Interviewer: The target is an HTH gntR-type domain-containing protein from Deinococcus, possibly just one domain of it.

Target sequence: MLHLRVDPHSGIPIYLQILTTIKDAIEHGVLRQGDTLPTVRQLATEHRIAPNTVMKAYSELQREGLIESRPGVGTVIIAPSTTTRDLRVNSAIEHFRDAALRLRGLGVPRTTLQEVLSETYGTEEP

Starting antibody Fv, each chain numbered sequentially: VH: EVQLEESGGGLVTPGGSLRLSCAASGYNFSDYAMSWVRQTPEKRLEWVAFIFDPLGIESYPDTVKGRFTISRDDAKNTLYLQMSSLQSEDTAMYYCTRLDLDNHYYWGRGTTLTVSS VL: QAVVTQESALTTSPGETVTLTCRSSTGAVTQANNANWVQEKPDHLFTGLIGATNKRLAGVPVRFSGSLIGGKAALTITGAQTEDEAIYFCALRHEMRWVFGGGTKLTVL

Modelled complex:
């Protein structure tokens, strides 16, 4: 039973929150190909929002090829599983890159970064 | 490094409510998904709740059907499990886990819930 | 709904290679099931060893490896040691749900 958080007071349109959350969940690998989403009715009822708001988000996801409706199953994630894993790795690499750039900007030498990386992996994985 | 410590277990009568807590340290609490997993008296492991807070995503098995709610307080580095309408089959040792890329790598020591009349 | 099945017990000796398996009632185990392997030692000490089928947690000895074999997830211990005596659980992901197996008690004599 999957639940999505929505904040009606954030200033961001609710349909965009739903859309962005699902896209980001696919990128992070939290949602994967074959996973089912809540029905429009379930999500609308849970958050006390208009069904048309949820349908707007789901229609956009379907237009982008990320979900589809399957009879007897419900609304299913169809994003390719291999690209999902690659996106999670790429996101983590971007965060690592940003941290490394900040340390470089502070004058931290390359050898210090190499030492930290070696300590993180230890003897288990080169 | 990663440390997880559960608390709040105890004895509850059927139909009662209880909130479990999990104090987390040694990592950036807000960056990781977390789960609650229980071990029954029969020694079976059952997943009971999942949260990925950065995106506001939660998941539950049908067996806890709206009776359990996972939540977290980032200011206190604490994960919660609110349980209501407790039944005898909810008797178990409850563990919090920190997931690393959907992997149950880090576990606490557990806290015991007994539901008995 | 899915049932995850493991051997109830296995016995090995120090230096031997042993393989534990994890089967799903819904079909062959694939990378999509994100197989996890978790070790339980006395008393109630749980440690994750392997995730995403074959990704070892940093600090876990290299003798532990994960794979897919014949439609099952597998945990292989190459050169078992007496300290490896434990209960090993697998977990499989099914549509945002995690199903644990019954655990395999490994005895190292």
């Amino acid at each position: 039973m999957l639940h999505l958080r929505v904040d009606p007071h954030s200033g961001i349109p609710i349909y965009l929150q739903i859309l962005t959350t699902i896209k980001d969940a696919i990128e992070h690998g939290v949602l994967r190909q074959g996973d089912t989403l809540p029905t429009v009715r379930q999500l609308a009822t849970e958050h006390r929002i208009a069904p048309n708001t949820v349908m707007k988000a789901y229609s956009e996801l379907q237009r982008e090829g990320l979900i589809e409706s399957r009879p007897g199953v419900g609304t299913v994630i169809i994003a390719p599983s291999t690209t999902t894993r690659d996106l999670r790795v790429n996101s983590a690499i971007e965060h690592f890159r940003d941290a490394a750039l900040r340390l470089r900007g502070l004058g931290v030498p390359r050898t210090t970064l190499q030492e930290v990386l070696s300590e993180t992996y230890g003897t288990e994985e080169p | 490094e990663v440390q997880l410590e559960e608390s709040g277990g105890g004895l509850v009568t059927p139909g009662g409510s209880l909130r479990l807590s999990c104090a987390a340290s040694g990592y950036n609490f807000s960056d990781y998904a977390m789960s609650w997993v229980r071990q029954t008296p029969e020694k079976r492991l059952e997943w009971v709740a999942f949260i990925f807070d950065p995106l506001g995503i939660e998941s539950y098995p049908d067996t806890v059907k709206g009776r359990f709610t996972i939540s977290r307080d980032d200011a206190k580095n604490t994960l919660y499990l609110q349980m209501s309408s407790l039944q005898s089959e909810d008797t178990a040792m409850y563990y919090c886990t920190r997931l690393d890329l959907d992997n149950h790598y880090y576990w606490g020591r557990g806290t015991t819930l007994t539901v008995s009349s | 709904q899915a049932v995850v099945t493991q051997e109830s017990a296995l016995t090995t000796s120090p230096g031997e290679t042993v393989t534990l398996t994890c089967r799903s009632s819904t079909g062959a185990v694939t990378q999509a099931n994100n197989a996890n392997w978790v070790q339980e030692k006395p008393d109630h000490l749980f440690t994750g060893l392997i995730g995403a089928t074959n990704k070892r947690l940093a600090g876990v000895p290299v003798r532990f490896s994960g794979s897919l074999i014949g439609g099952k997830a597998a945990l292989t211990i190459t050169g078992a040691q007496t300290e490896d005596e434990a209960i090993y659980f697998c977990a499989l992901r099914h549509e945002m749900r995690w199903v644990f197996g019954g655990g395999t008690k490994l005895t190292v004599l």

Designer: All structures and binding effects here are inferred by computation rather than observed.

Interviewer: The first trial puts threonine in place of H:Glu58 and leucine in place of L:Arg93. Is predicted binding up, down or flat?

Designer: Sharply down, with no reliable pose. In the starting design, H:Glu58 pairs backbones with target His3, while L:Arg93 forms a salt bridge with target Asp35 and hydrogen-bonds to the Val30 backbone. Leucine's side chain can do neither, a plausible cause, though the replacements are not separated. The starting design remains the template.

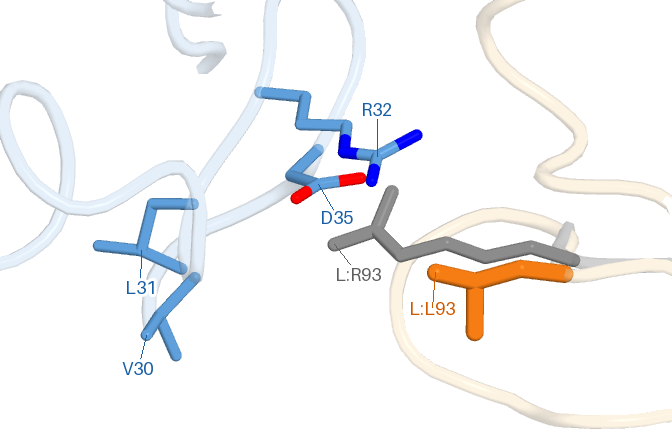
Leucine in place of L:Arg93, overlaid on the earlier pose near target Val30, Arg32 and Asp35, with the old side chain gray, the new orange and target residues blue. Here and below, any dashes link polar atoms that lie close in one sampled model; the description keeps to bonds found in a majority of the models.

Interviewer: With asparagine in place of H:Phe50, proline in place of H:Gly56 and aspartate in place of H:Glu58, is modelled binding tightened or loosened?

Designer: Greatly tightened, by the look of it. The pose shifts, and H:Asn50 gives up phenylalanine's contact with target Val30. But in CDR-H2, H:Pro56 keeps its backbone bond to target Arg5 and adds packing against Arg5 and Thr21. H:Asp58 keeps the His3 backbone pairing, adding another hydrogen bond there and a salt bridge to Arg5. Proline may also stiffen the loop. All three carry forward as the new template.

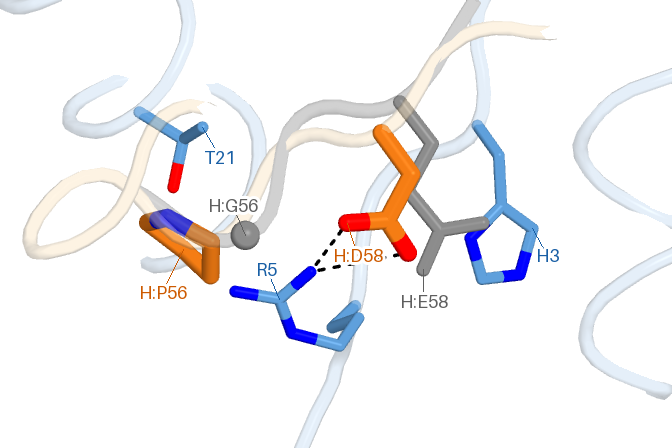
Aspartate in place of H:Glu58 and proline in place of H:Gly56, with target His3, Arg5 and Thr21.

Interviewer: How would glycine in place of H:Pro56 and leucine in place of H:Ile57 change the interaction?

Designer: They are predicted to weaken it. Leucine adds contact with target Leu4 and a backbone bond to Arg5, but glycine loses the ring's packing against Arg5 and Thr21. That loss, or greater flexibility, may outweigh the gains.

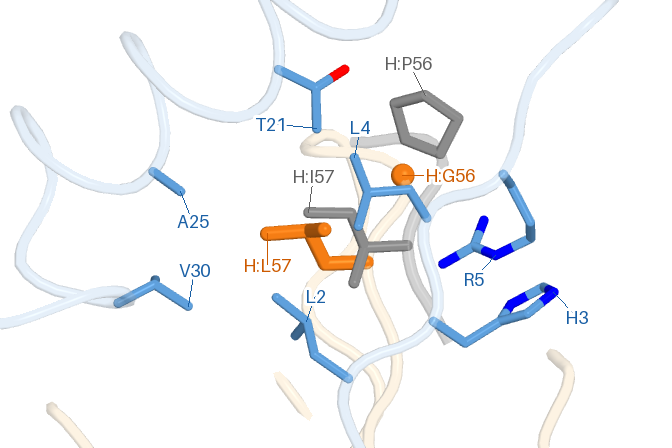
Leucine in place of H:Ile57 and glycine in place of H:Pro56, with target Leu2, Leu4, Arg5 and Thr21.

Interviewer: Is it deleterious to put leucine in place of H:Pro56, proline in place of H:Asp58 and glutamine in place of L:Glu95?

Designer: Yes, severely, in the prediction. The pose moves, H:Leu56 loses the backbone bond to target Arg5, and H:Pro58 makes no lasting contact. Lacking an amide hydrogen, proline probably disrupts pairing with the target's His3 strand. Glutamine's new hydrogen bonds to target Gly34 and Thr36 do not rescue the variant.

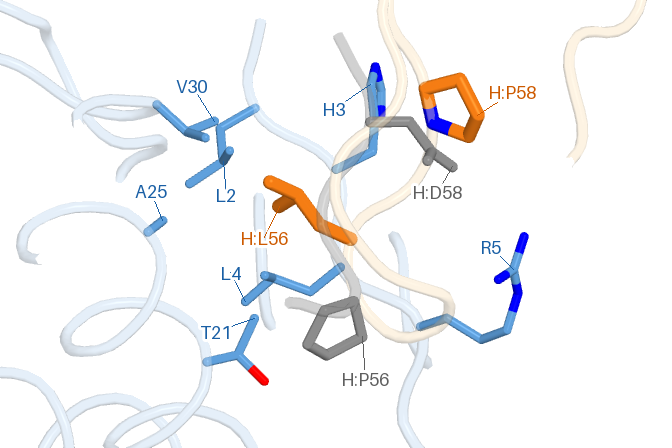
Leucine in place of H:Pro56 and proline in place of H:Asp58, with target Leu2, His3, Arg5 and Thr21.

Interviewer: Would glutamine in place of H:Ile51, with tyrosine in place of both H:Pro56 and L:Asn34, bind less well than the template?

Designer: Yes, less well, as modelled. H:Tyr56 holds target Arg5 but loses Thr21, and H:Asp58 drops its extra hydrogen bond to His3. Those losses may outweigh L:Tyr34 settling against target Arg32. H:51 only grazes Arg5 either way.

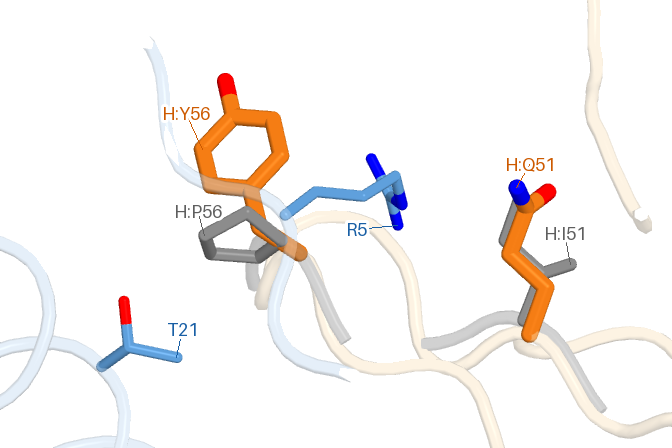
Tyrosine in place of H:Pro56 and glutamine in place of H:Ile51, with target Arg5 and Thr21.

Interviewer: Glutamate in place of H:Asp58, asparagine in place of H:Asp102 and alanine in place of L:Asn34: up, down or flat?

Designer: Predicted binding is down. The longer glutamate still bridges to target Arg5 but misses the extra His3 hydrogen bond. In CDR-H3, neutral H:Asn102 forfeits the salt bridge to target Arg32. Either could matter, while L:34 stays marginal.

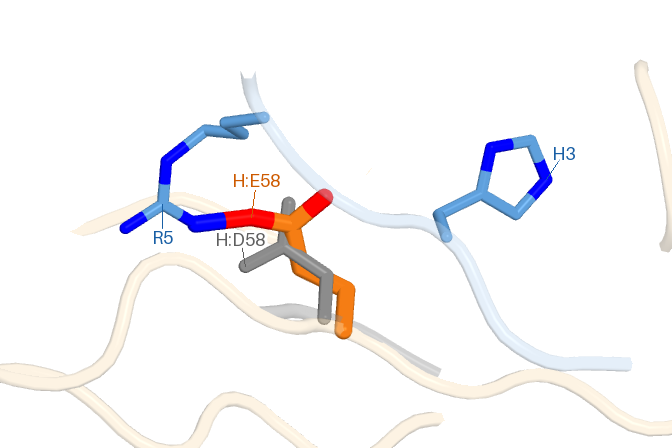
Glutamate in place of H:Asp58, with target His3 and Arg5.

Interviewer: Does glycine in place of H:Pro56, threonine in place of H:Asp58 and asparagine in place of L:Glu95 tighten or loosen binding?

Designer: The model suggests it loosens. H:56 and H:58 keep only their backbone bonds, losing their packing, the extra bond to target His3 and the Arg5 salt bridge. L:Asn95 gains hydrogen bonds to target Thr36, apparently too little to compensate.

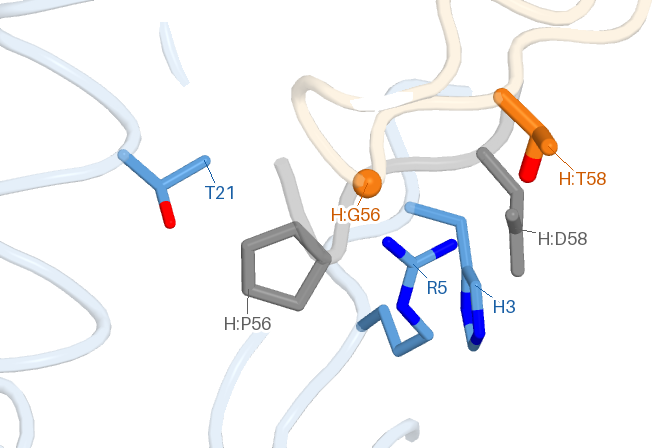
Threonine in place of H:Asp58 and glycine in place of H:Pro56, with target His3, Arg5 and Thr21.

Interviewer: What would glutamine in place of H:Ile57, threonine in place of H:Asp58 and tyrosine in place of L:Glu95 do to the interaction?

Designer: They are expected to weaken it greatly, and no dependable pose emerges. Polar glutamine may suit target Leu2 and Thr21 less than isoleucine does, and threonine cannot form the Arg5 salt bridge. Without a pose, this is conjecture.

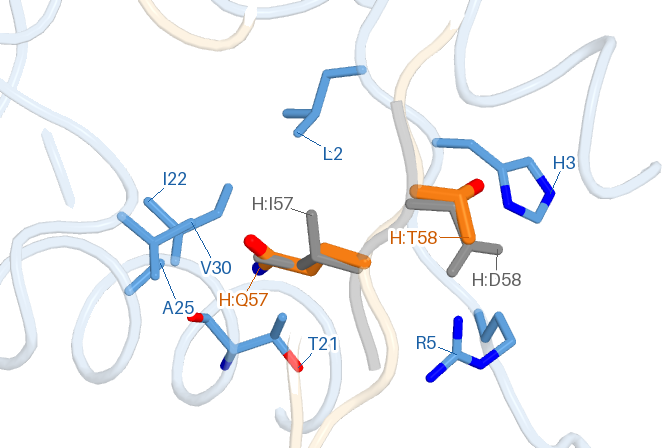
Glutamine in place of H:Ile57 and threonine in place of H:Asp58, overlaid on the earlier pose near target Leu2, His3, Arg5 and Thr21.

Interviewer: Is asparagine in place of both L:Lys55 and L:Glu95 deleterious?

Designer: No, it is predicted to be advantageous. In CDR-L3, the glutamate only brushes target Gly34, Asp35 and Thr36. Asparagine nestles against Asp35 and Thr36, hydrogen-bonding to the latter's backbone and side chain, and removes a negative charge beside Asp35. That seems the likelier cause, since L:55 has no lasting target contact either way, but it is not isolated. Both join the template.

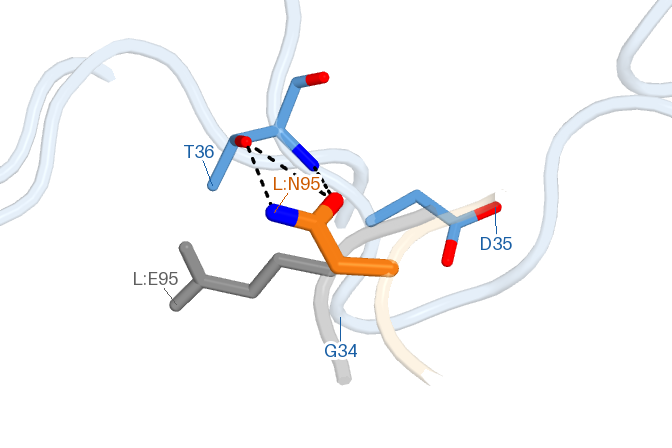
Asparagine in place of L:Glu95, with target Gly34, Asp35 and Thr36.

Interviewer: Would a variant with glutamate in place of H:Leu55 and leucine in place of H:Ile57 bind less well?

Designer: Yes, far less well, by prediction. H:Leu55 lies against target Asp24, Ala25 and Val30. Glutamate gains a hydrogen bond to target His28, but loses Val30 and brings like charge beside Asp24, probably a poor exchange. H:Leu57 adds contacts with target Leu2 and Leu4, though its own effect remains unclear.

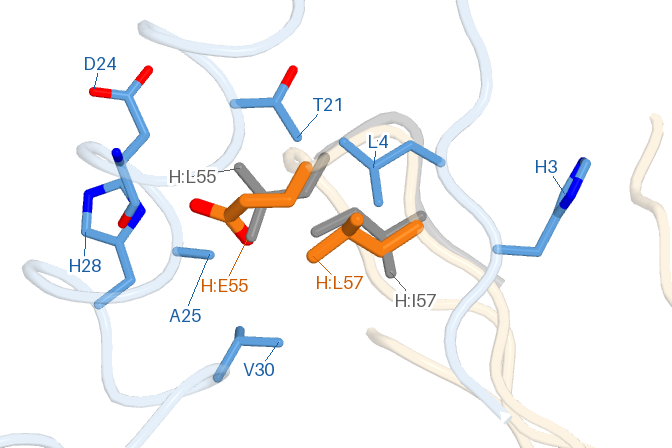
Glutamate in place of H:Leu55 and leucine in place of H:Ile57, with target Leu4, Asp24, Ala25, His28 and Val30.

Interviewer: Up, down or flat after tyrosine in place of both H:Pro56 and H:Asp102, and methionine in place of L:Ala32?

Designer: Computed binding is far down. The H:56 backbone bond to target Arg5 and the H:102 salt bridge to Arg32 both disappear, and H:Leu55 leaves Asp24 and Ala25. New packing, by H:Tyr102 on target Gly29 and Val30 and by L:Met32 on Gln33, seems a poor substitute.

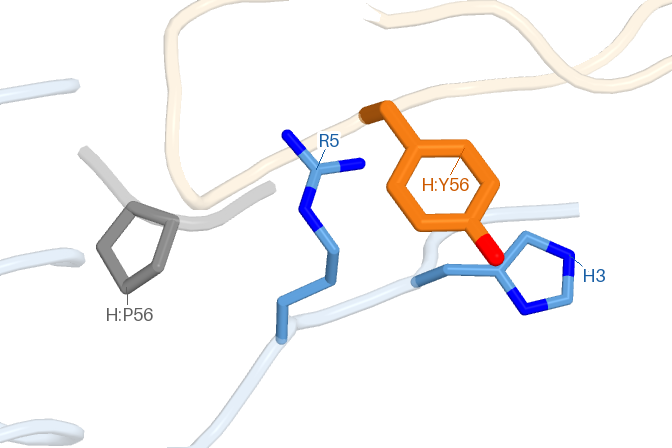
Tyrosine in place of H:Pro56, with the old binder overlaid on the new pose, beside target His3 and Arg5.

Interviewer: With leucine in place of L:Asn34 and proline in place of L:Arg93, is binding tighter or looser?

Designer: Much looser, going by the model. L:Leu34 rests against target Arg32, but proline loses all of arginine's contacts, including those with target Val30 and Asp35. The pose shifts and H:Asp102 loses its salt bridge too, suggesting that L:Arg93 anchors this region.

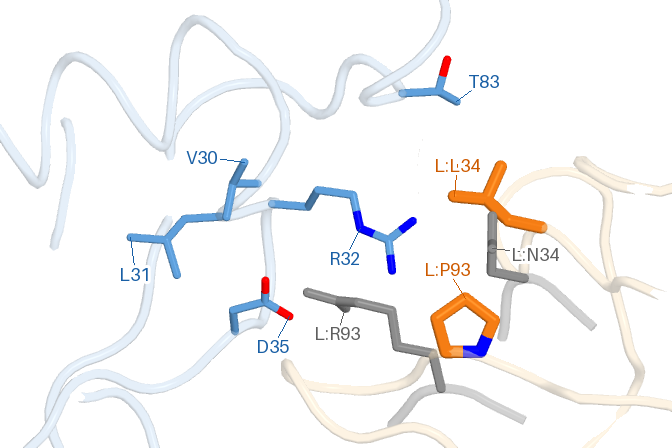
Proline in place of L:Arg93 and leucine in place of L:Asn34, with target Val30, Arg32 and Asp35.

Interviewer: How would tyrosine in place of H:Leu101, tryptophan in place of L:Asn34 and threonine in place of L:Asn95 affect the interaction?

Designer: They likely wouldn't change it, as modelled. Threonine loses the hydrogen bonds to target Thr36, tryptophan gains packing against Arg32, and H:101 stays peripheral. The effects may cancel, or each may be small. The template stays.

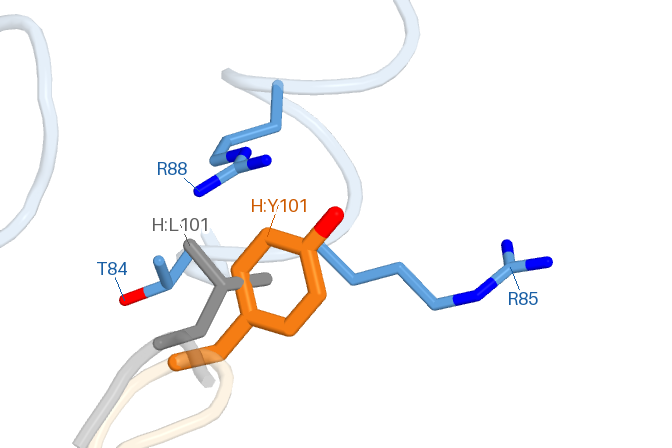
Tyrosine in place of H:Leu101, with target Thr84, Arg85 and Arg88.

Interviewer: Is glutamate in place of both H:Pro56 and H:Asp102 deleterious?

Designer: Yes, strongly so in the prediction, although H:Glu102 keeps the salt bridge to target Arg32 and H:Glu56 adds one to Arg5. Losing proline's rigidity and its contact with target Thr21 may contribute, but the contacts don't explain so large a drop.

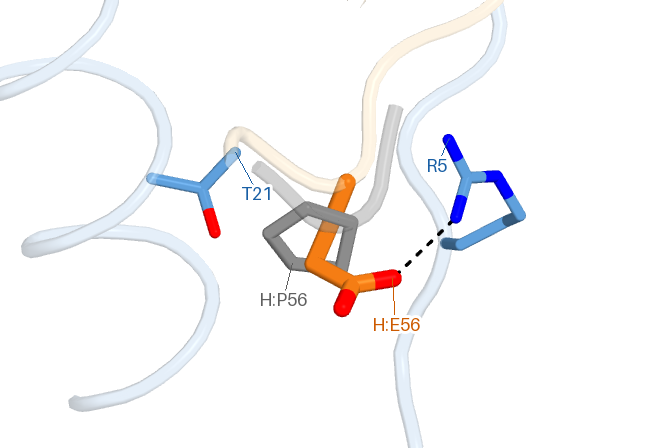
Glutamate in place of H:Pro56, with target Arg5 and Thr21.

Interviewer: Which design is best overall?

Designer: The template carrying H:Asn50, H:Pro56, H:Asp58, L:Asn55 and L:Asn95. It has a confidently modelled interface and is predicted to bind far better than the starting design.

Its sequences: VH: EVQLEESGGGLVTPGGSLRLSCAASGYNFSDYAMSWVRQTPEKRLEWVANIFDPLPIDSYPDTVKGRFTISRDDAKNTLYLQMSSLQSEDTAMYYCTRLDLDNHYYWGRGTTLTVSS VL: QAVVTQESALTTSPGETVTLTCRSSTGAVTQANNANWVQEKPDHLFTGLIGATNNRLAGVPVRFSGSLIGGKAALTITGAQTEDEAIYFCALRHNMRWVFGGGTKLTVL

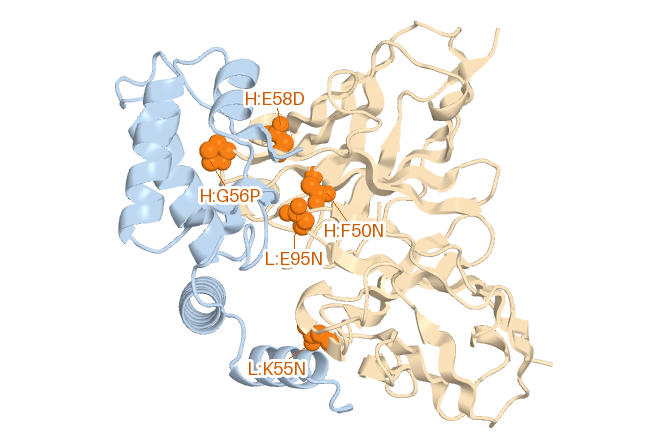
The whole final complex, target pale blue and binder pale orange, with side chains that differ from the start as orange spheres.

Interviewer: What does this target want from a binder?

Designer: The predictions favor a CDR-H2 that pairs backbones with target His3 and Arg5, using proline at H:56 and a short acid, aspartate, at H:58. Hydrophobic H:Leu55 and H:Ile57 cover the target helix from Thr21 to Ala25. At the target's Val30 to Thr36 loop, they favor complementary charges, H:Asp102 facing Arg32 and L:Arg93 facing Asp35, and more tentatively a neutral amide at L:95.

They argue against replacing H:Pro56, putting proline at H:58 or L:93, placing an acid beside target Asp24, or giving up those salt bridges. Every trial combines replacements, so these preferences are inferences, and extra contacts alone do not ensure better predicted binding.